The target is a DUF982 domain-containing protein from Rhizobiaceae.

Target sequence: MSKWKTPVELTLDSTNHQTVHGPYAAAMLLMISWPTQNGKERERAERMCLKAVNERIDAADAREAFLSAIEEAGLTLESRGTDPLAA

Starting antibody Fv, with heavy (HC) and light (LC) chains each numbered sequentially: VH: EVQLVQSGPEVKKPGASIKVSCRASGYISSEDEITWVRQAPGQGLEWMGWIHFKSGRTNSAQKFQGRVTMTTDTSTSTAYMEVRSLRSDDTAVYYCAREVEDPDTGEVSEYWGQGTLVTVSS VL: DIVMTQSPLSLPVTLGQPASISCRSSRGLNDDFGPIVLNWFQQRPGQSPRRLIHNIAYRDSGVPDRFSGSGSRTDFTLKISRVEAEDVGVYYCMQEVGGLGTFGQGTKVEIK

Here is the predicted structure of the unmutated complex.
């Protein structure tokens, strides 16, 4: 399974902290546990992460889409602030 | 308007090969993929494979591996799918399809070619 | 090998009434409940296929909102809230796992 060199760390709510290591885990979070119902960036992130899981695209491109979905949802992001170029 | 225009119908004998072309109009991004699907007369859809337009990265269904070659020509925005060692049960309409994301709105669509009938008969 | 099983294979409908098509993946029988690409397609008589839904529930651009998708794991549903005459045709689900796609056998929708 493809993984990101730098995991994405986020908080879904005040007690639900997640460390996301790759597109597989990101896709699960987007599909099952995401706090917003509609979002252009959520839809794109889901699509990109699933493409990466199926080896159609590089995991780094899916990571960037996932970061955009986090920003759209207004969630707290730690790793975007420390390593924006990490794959 | 995005269009996919495929090559015309062909009649082939068993053992021959066929190369179907699929020309895309409009914007081509580095992420574009062309999916190939076929449909035998009166039958359902059969997934054949995909090719990433610019990189040439590809995957195909196991039953076609060794007989199918997918390629692209970025200068003409054209994808090709070749089936070798044709058999009568390769008679089908062959379709290409392309997912497109509008860069301004983020809206996603999938466009299909008109289909290419390939008839394999002695 | 993954098998996608659609039900029913033939669906006579009444104009203005709802319709529902089911699709089951054999993937779950292999103990893999991870994320899944599941798409729905429509093929009207004499036409090329058209994608309606991508990734379980997202409508493609230009697809009427009477079409909706839902489901999880191995069981997925396409619903038409109010059938119109233009909805006649064959509907397919398609799953992608390990970079390989598999279509269901199709459901033929006809007006009664």

All structures here, and every judgment that a mutation strengthens, weakens or preserves binding, come from computation rather than measurement.

The first variant is HC W50L, replacing a tryptophan that rests against the target's Arg56. Computed binding goes down sharply. No reliable pose emerges, but leucine probably cannot replace the broad aromatic face that supports the arginine.

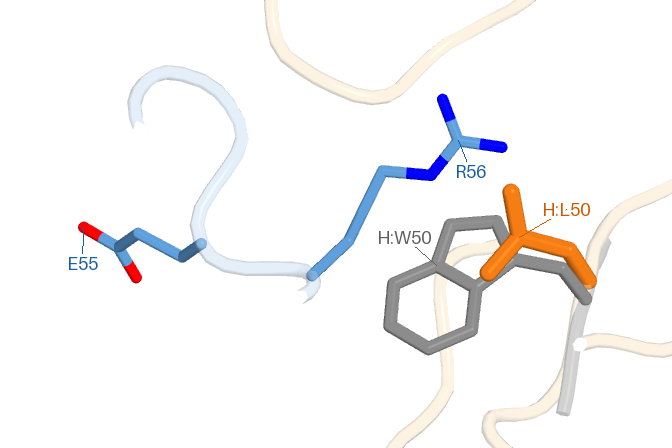
HC W50L near target Glu55 and Arg56, with the old side chain gray, the new one orange and target residues blue. These views use one predicted model apiece and draw its polar contacts as dashes; the text goes by what most predictions agree on, which may be fewer bonds.

Next comes HC W50Y/H52V with LC I56V. HC Trp50 packs against target Arg56, HC His52 grazes it, and LC Ile56 grazes target Met31. Predicted binding is much weaker. Both new HC residues meet Arg56, the tyrosine with a hydrogen bond, but LC Glu96 and Gly98 lose contacts with target Asn54. That loss may outweigh the new bond.

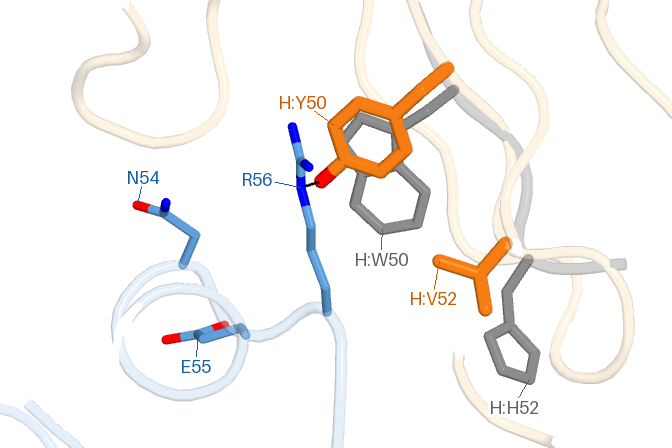
HC W50Y/H52V with target Asn54, Glu55 and Arg56.

HC G106T is combined with LC I36W/N55Y. HC Gly106 lies at the edge of target Lys40, LC Ile36 brushes target Met31 and Leu50, and LC Asn55 sits against Leu50. The set is predicted to be strongly deleterious. The model finds no dependable pose; crowding by the larger rings is only a guess.

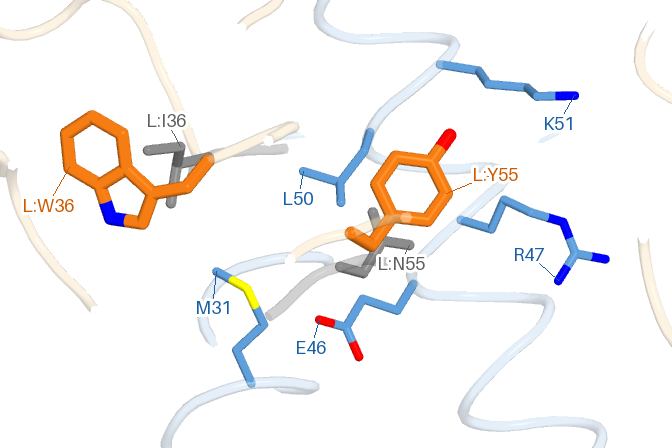
LC I36W/N55Y among target Met31, Glu46, Arg47, Leu50 and Lys51.

In HC D104N with LC F33N/H54E, HC Asp104 and LC Phe33 only skim target Lys40 and Met28, respectively, while framework LC His54 hydrogen-bonds to target Glu43. The modelled interaction gets far weaker. The pose is uncertain, though a glutamate facing Glu43 could plausibly repel it.

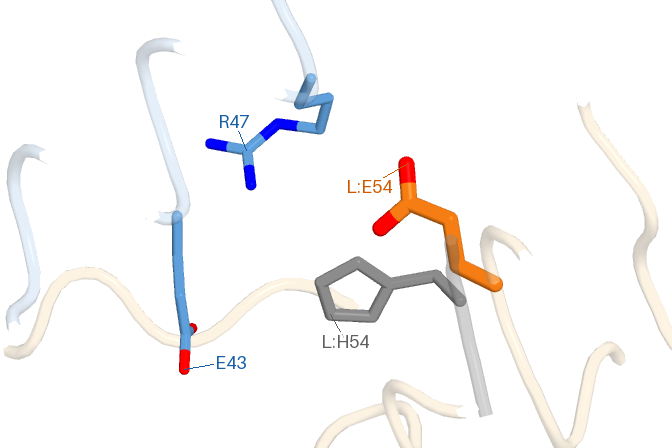
LC H54E with target Glu43 and Arg47.

HC E33T joins LC P35D/V37N. HC Glu33 forms salt bridges with target Lys51 and Arg56. LC Pro35 covers target Tyr24, Ala27, Met28 and Leu50, and LC Val37 also meets Leu50. Computed binding goes down. HC Thr33 hydrogen-bonds to Arg56, but LC Asp35 has no stable partner and LC Asn37 merely brushes target Asn54. Polar side chains probably suit this hydrophobic patch poorly.

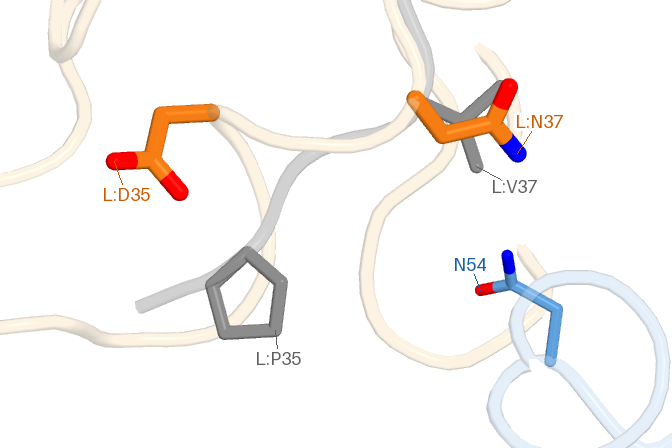
LC P35D/V37N near target Asn54, with the old binder overlaid on the new pose.

HC E33Y/G106L with LC V97A changes the same salt-bridging glutamate, the glycine beside target Lys40, and a valine that grazes target Asn54. Predicted binding is stronger, and this variant becomes the current lead. HC Tyr33 lies against target Lys51 and Arg56. HC Leu106 packs against target Lys40 and Arg44, and its backbone hydrogen-bonds to Arg47. The LC Ala97 backbone bonds to Asn54. Nearby, HC Ser30 gains a hydrogen bond to target Asp61. Covering the long stems of basic side chains may help, though no single mutation can be credited from this variant.

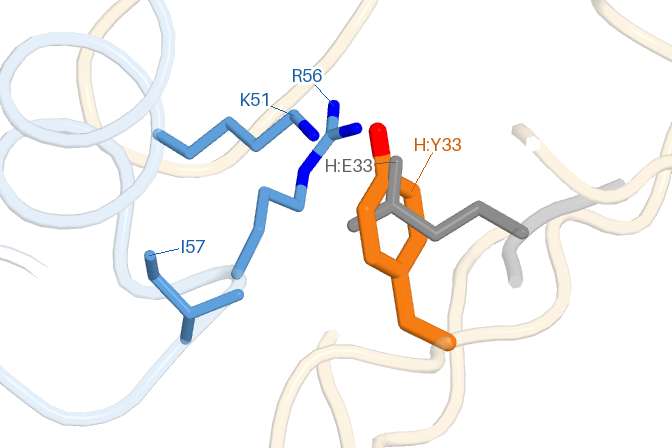
HC E33Y with target Lys51, Arg56 and Ile57.

LC G99H alters a CDR3 glycine whose backbone hydrogen-bonds to target Asn54. It is predicted to be very harmful. The histidine contacts target Asn54 and Glu55, but the backbone bonds from LC Gly98 and position 99 disappear, as does that of HC Leu106. The loop probably needs glycine's small size or flexibility to approach closely.

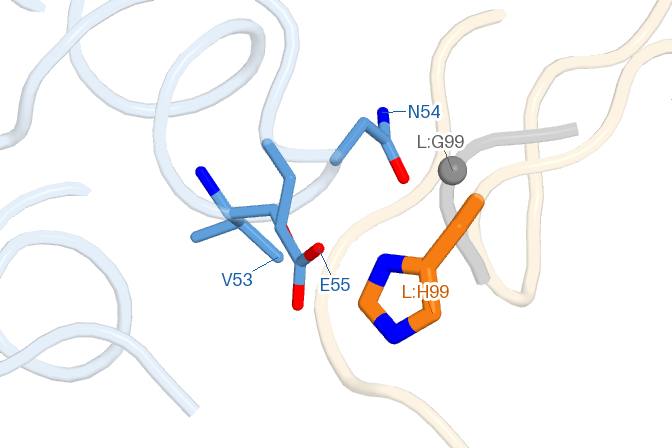
LC G99H with target Val53, Asn54 and Glu55.

HC D32S/L106G with LC D32G replaces aspartates that lack steady target contacts, along with the leucine lying across target Lys40 and Arg44. Computed binding drops steeply. HC Gly106 only skims target Arg47, and LC Gly32 skims target Met1. Lost leucine packing is a likely cause, though HC Asp32 could matter to the shape of its loop.

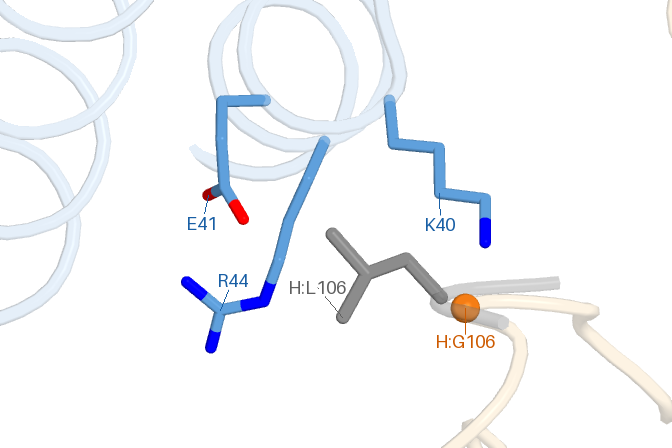
HC L106G with target Lys40, Glu41 and Arg44.

HC E31T/D32S/L106G repeats those heavy-chain mutations and also changes HC Glu31, which pairs with target Arg44 and touches Met48 and Asp61. Predicted binding is far weaker than in the current lead. HC Thr31 settles against target Ile57 and Asp61, while HC Gly106 makes only glancing contacts. Suspicion falls on the shared D32S/L106G pair.

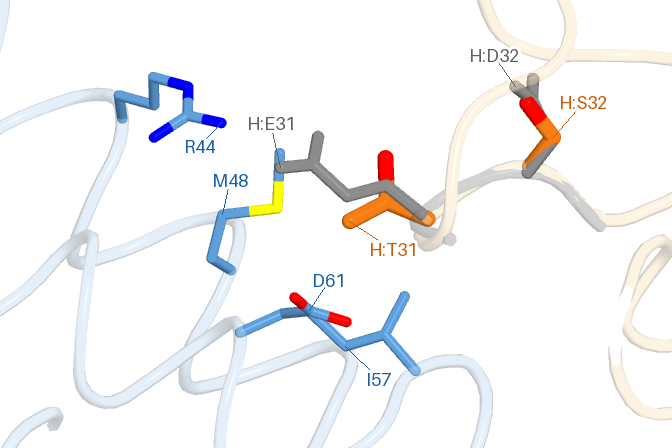
HC E31T/D32S with target Arg44, Met48, Ile57 and Asp61.

HC H52M replaces a histidine in light contact with target Arg56, Ile57 and Asp58. The modelled interaction gets much weaker. Methionine packs against Arg56, but HC Ser30 and Glu31 lose their contacts with target Asp61. The histidine may help position the neighbouring CDR1 loop.

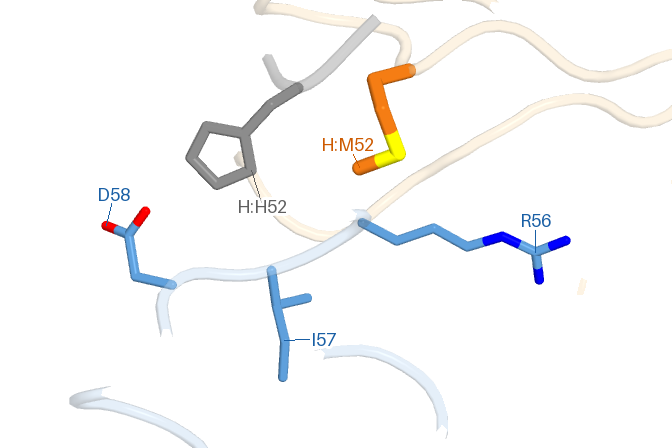
HC H52M with target Arg56, Ile57 and Asp58.

HC T105F is tried with LC H54V/N55P. In the current lead these positions touch the target only lightly: HC Thr105 at Lys40, LC His54 at Arg47, and LC Asn55 at Arg47 and Leu50. The combination is predicted to be highly deleterious. LC Pro55 rests on Leu50, but the phenylalanine and valine find no steady partner. HC Ser30 loses its bond to target Asp61, and HC Glu31 loses Arg44 and Met48, suggesting that the disturbance spreads across the interface.

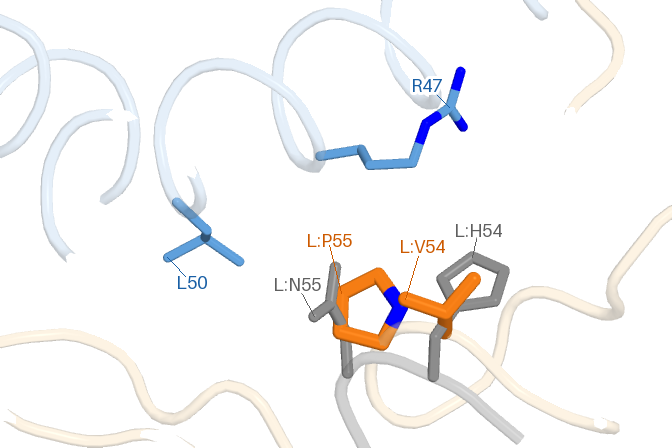
LC H54V/N55P with target Arg47 and Leu50.

HC H52V with LC N30Q/V37T changes the histidine beside target Arg56, an asparagine with no stable contact, and the valine on target Leu50. Computed binding goes down. HC Val52 meets Arg56, LC Gln30 stays unengaged, and LC Thr37 only brushes Leu50 and Asn54. As with H52M, the bond from HC Ser30 to target Asp61 is lost. Looser hydrophobic packing may also contribute.

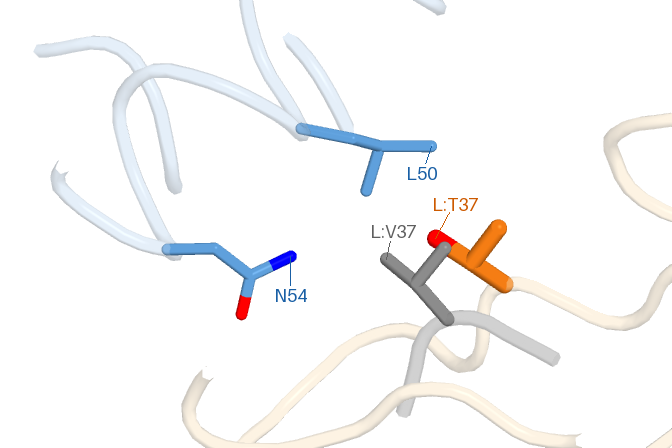
LC V37T with target Leu50 and Asn54.

HC E31T is now made alone, replacing the glutamate that contacts target Arg44, Met48 and Asp61. It is predicted to be beneficial and is carried into the current lead. Threonine gives up the Arg44 salt bridge and packs against target Ile57 and Asp61. A small neutral residue probably sits more comfortably beside that aspartate. This also points to D32S/L106G as the liability in the earlier triple mutant.

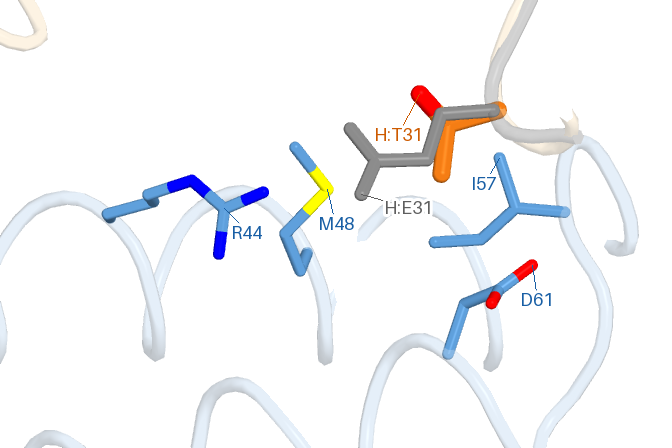
HC E31T with target Arg44, Met48, Ile57 and Asp61.

LC E96K reverses the charge of a residue that forms a salt bridge with target Arg56. Predicted binding is much weaker. The lysine finds no lasting partner and the pose shifts: HC Tyr33 leaves Arg56, and HC Arg57 loses target Glu55 and Asp58. Repulsion from Arg56 probably unseats this region.

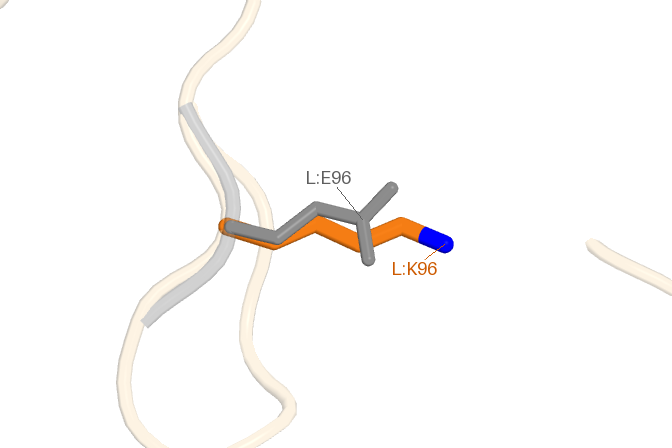
LC E96K, with the old binder overlaid on the new pose.

HC E101P comes with LC F33Y/Y58N. HC Glu101 forms salt bridges with target Arg44 and Arg47, and LC Phe33 has no steady contact. LC Tyr58 hydrogen-bonds to target Arg42 and Glu46 and lies against Glu43 and Glu46. Computed binding falls a long way. HC Pro101 merely grazes Arg47, LC Tyr33 grazes target Val53, and LC Asn58 keeps only Glu43. Losing the charge pairs, the tyrosine's reach, or both could explain the drop.

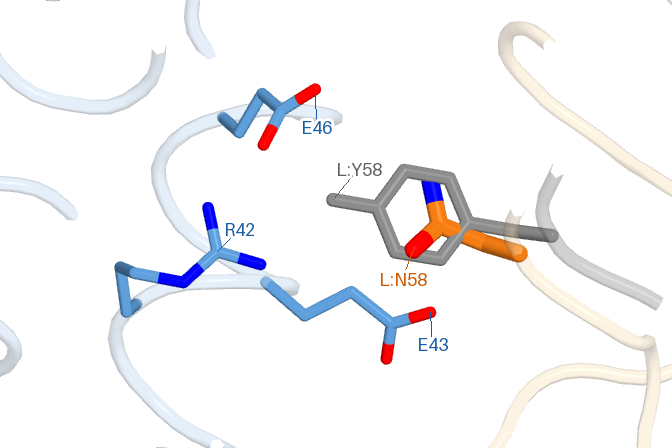
LC Y58N with target Arg42, Glu43 and Glu46.

HC Y33E returns the tyrosine lying against target Lys51 and Arg56 to its starting identity. The reversion is predicted to be harmful. Salt bridges to both residues return, yet the backbone bonds from HC Leu106 to target Arg47 and from LC Ala97 to target Asn54 vanish. This isolates a preference for tyrosine, perhaps because its ring seats the surrounding loops better.

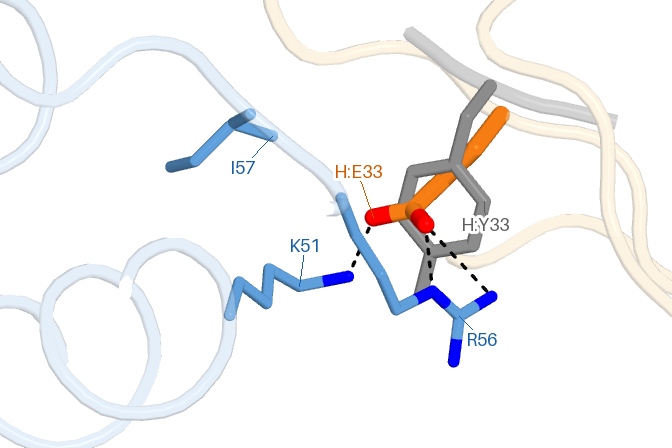
HC Y33E with target Lys51, Arg56 and Ile57.

LC D32G, made alone, removes a side chain that just brushes target Tyr24. It is predicted to be roughly neutral, and the current lead is unchanged. The glycine makes no steady contact, so this position appears peripheral. That again implicates HC D32S/L106G in the earlier variant containing all three mutations.

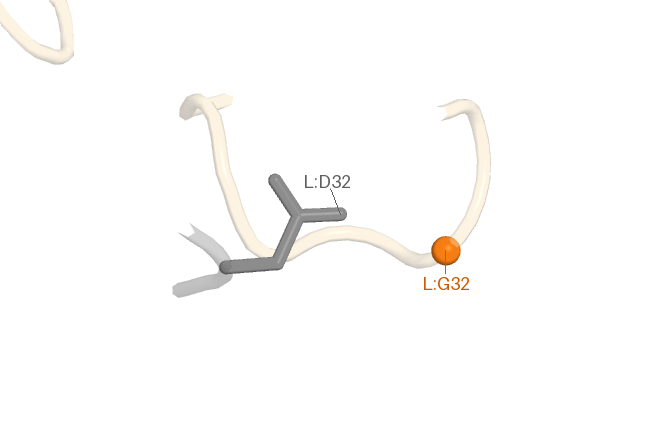
LC D32G, with the old binder overlaid on the new pose.

The best design carries HC E31T/E33Y/G106L and LC V97A. Its predicted binding is far stronger than that of the start, and its interface is modelled with confidence.

Final sequence: VH: EVQLVQSGPEVKKPGASIKVSCRASGYISSTDYITWVRQAPGQGLEWMGWIHFKSGRTNSAQKFQGRVTMTTDTSTSTAYMEVRSLRSDDTAVYYCAREVEDPDTLEVSEYWGQGTLVTVSS VL: DIVMTQSPLSLPVTLGQPASISCRSSRGLNDDFGPIVLNWFQQRPGQSPRRLIHNIAYRDSGVPDRFSGSGSRTDFTLKISRVEAEDVGVYYCMQEAGGLGTFGQGTKVEIK

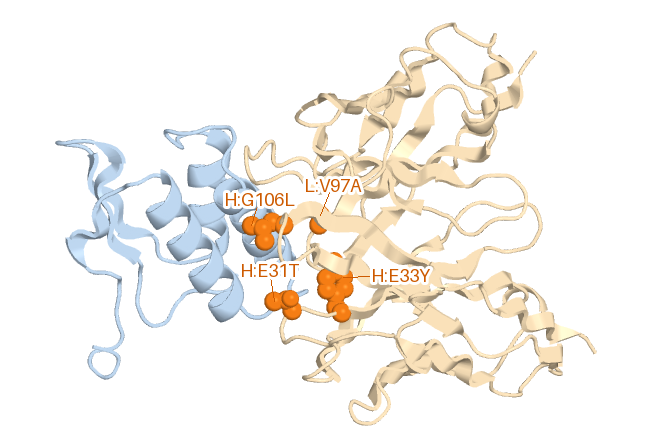
The final complex, with the target pale blue, the binder pale orange and side chains that differ from the start as orange spheres.

The predictions favor a binder that meets this target's basic residues with both charge and packing. Target Arg56 is best served by aromatic HC Tyr33 and Trp50 together with acidic LC Glu96. HC Glu99, Glu101 and Glu107 supply salt bridges to the target's helical stretch of Lys40, Arg44, Arg47 and Lys51, while HC Leu106 and Val108 add nonpolar cover.

The acidic parts of the target take different partners. Small neutral HC Ser30 and Thr31 suit Asp61, HC Arg57 pairs with Asp58, and LC Tyr58 spans Glu43 and Glu46. The target's Tyr24, Met28 and Leu50 patch appears to favor compact nonpolar residues such as LC Pro35 and Val37. Target Asn54 is held by the backbone of LC Ala97, Gly98 and Gly99, where side chains are best kept minimal.

The predictions argue against a positive charge at LC 96, bulk at LC 99, polar residues on the hydrophobic patch, and replacing HC Trp50 or His52. They also caution against choosing by salt bridges alone, since neutral residues outperform glutamate at both HC 31 and HC 33.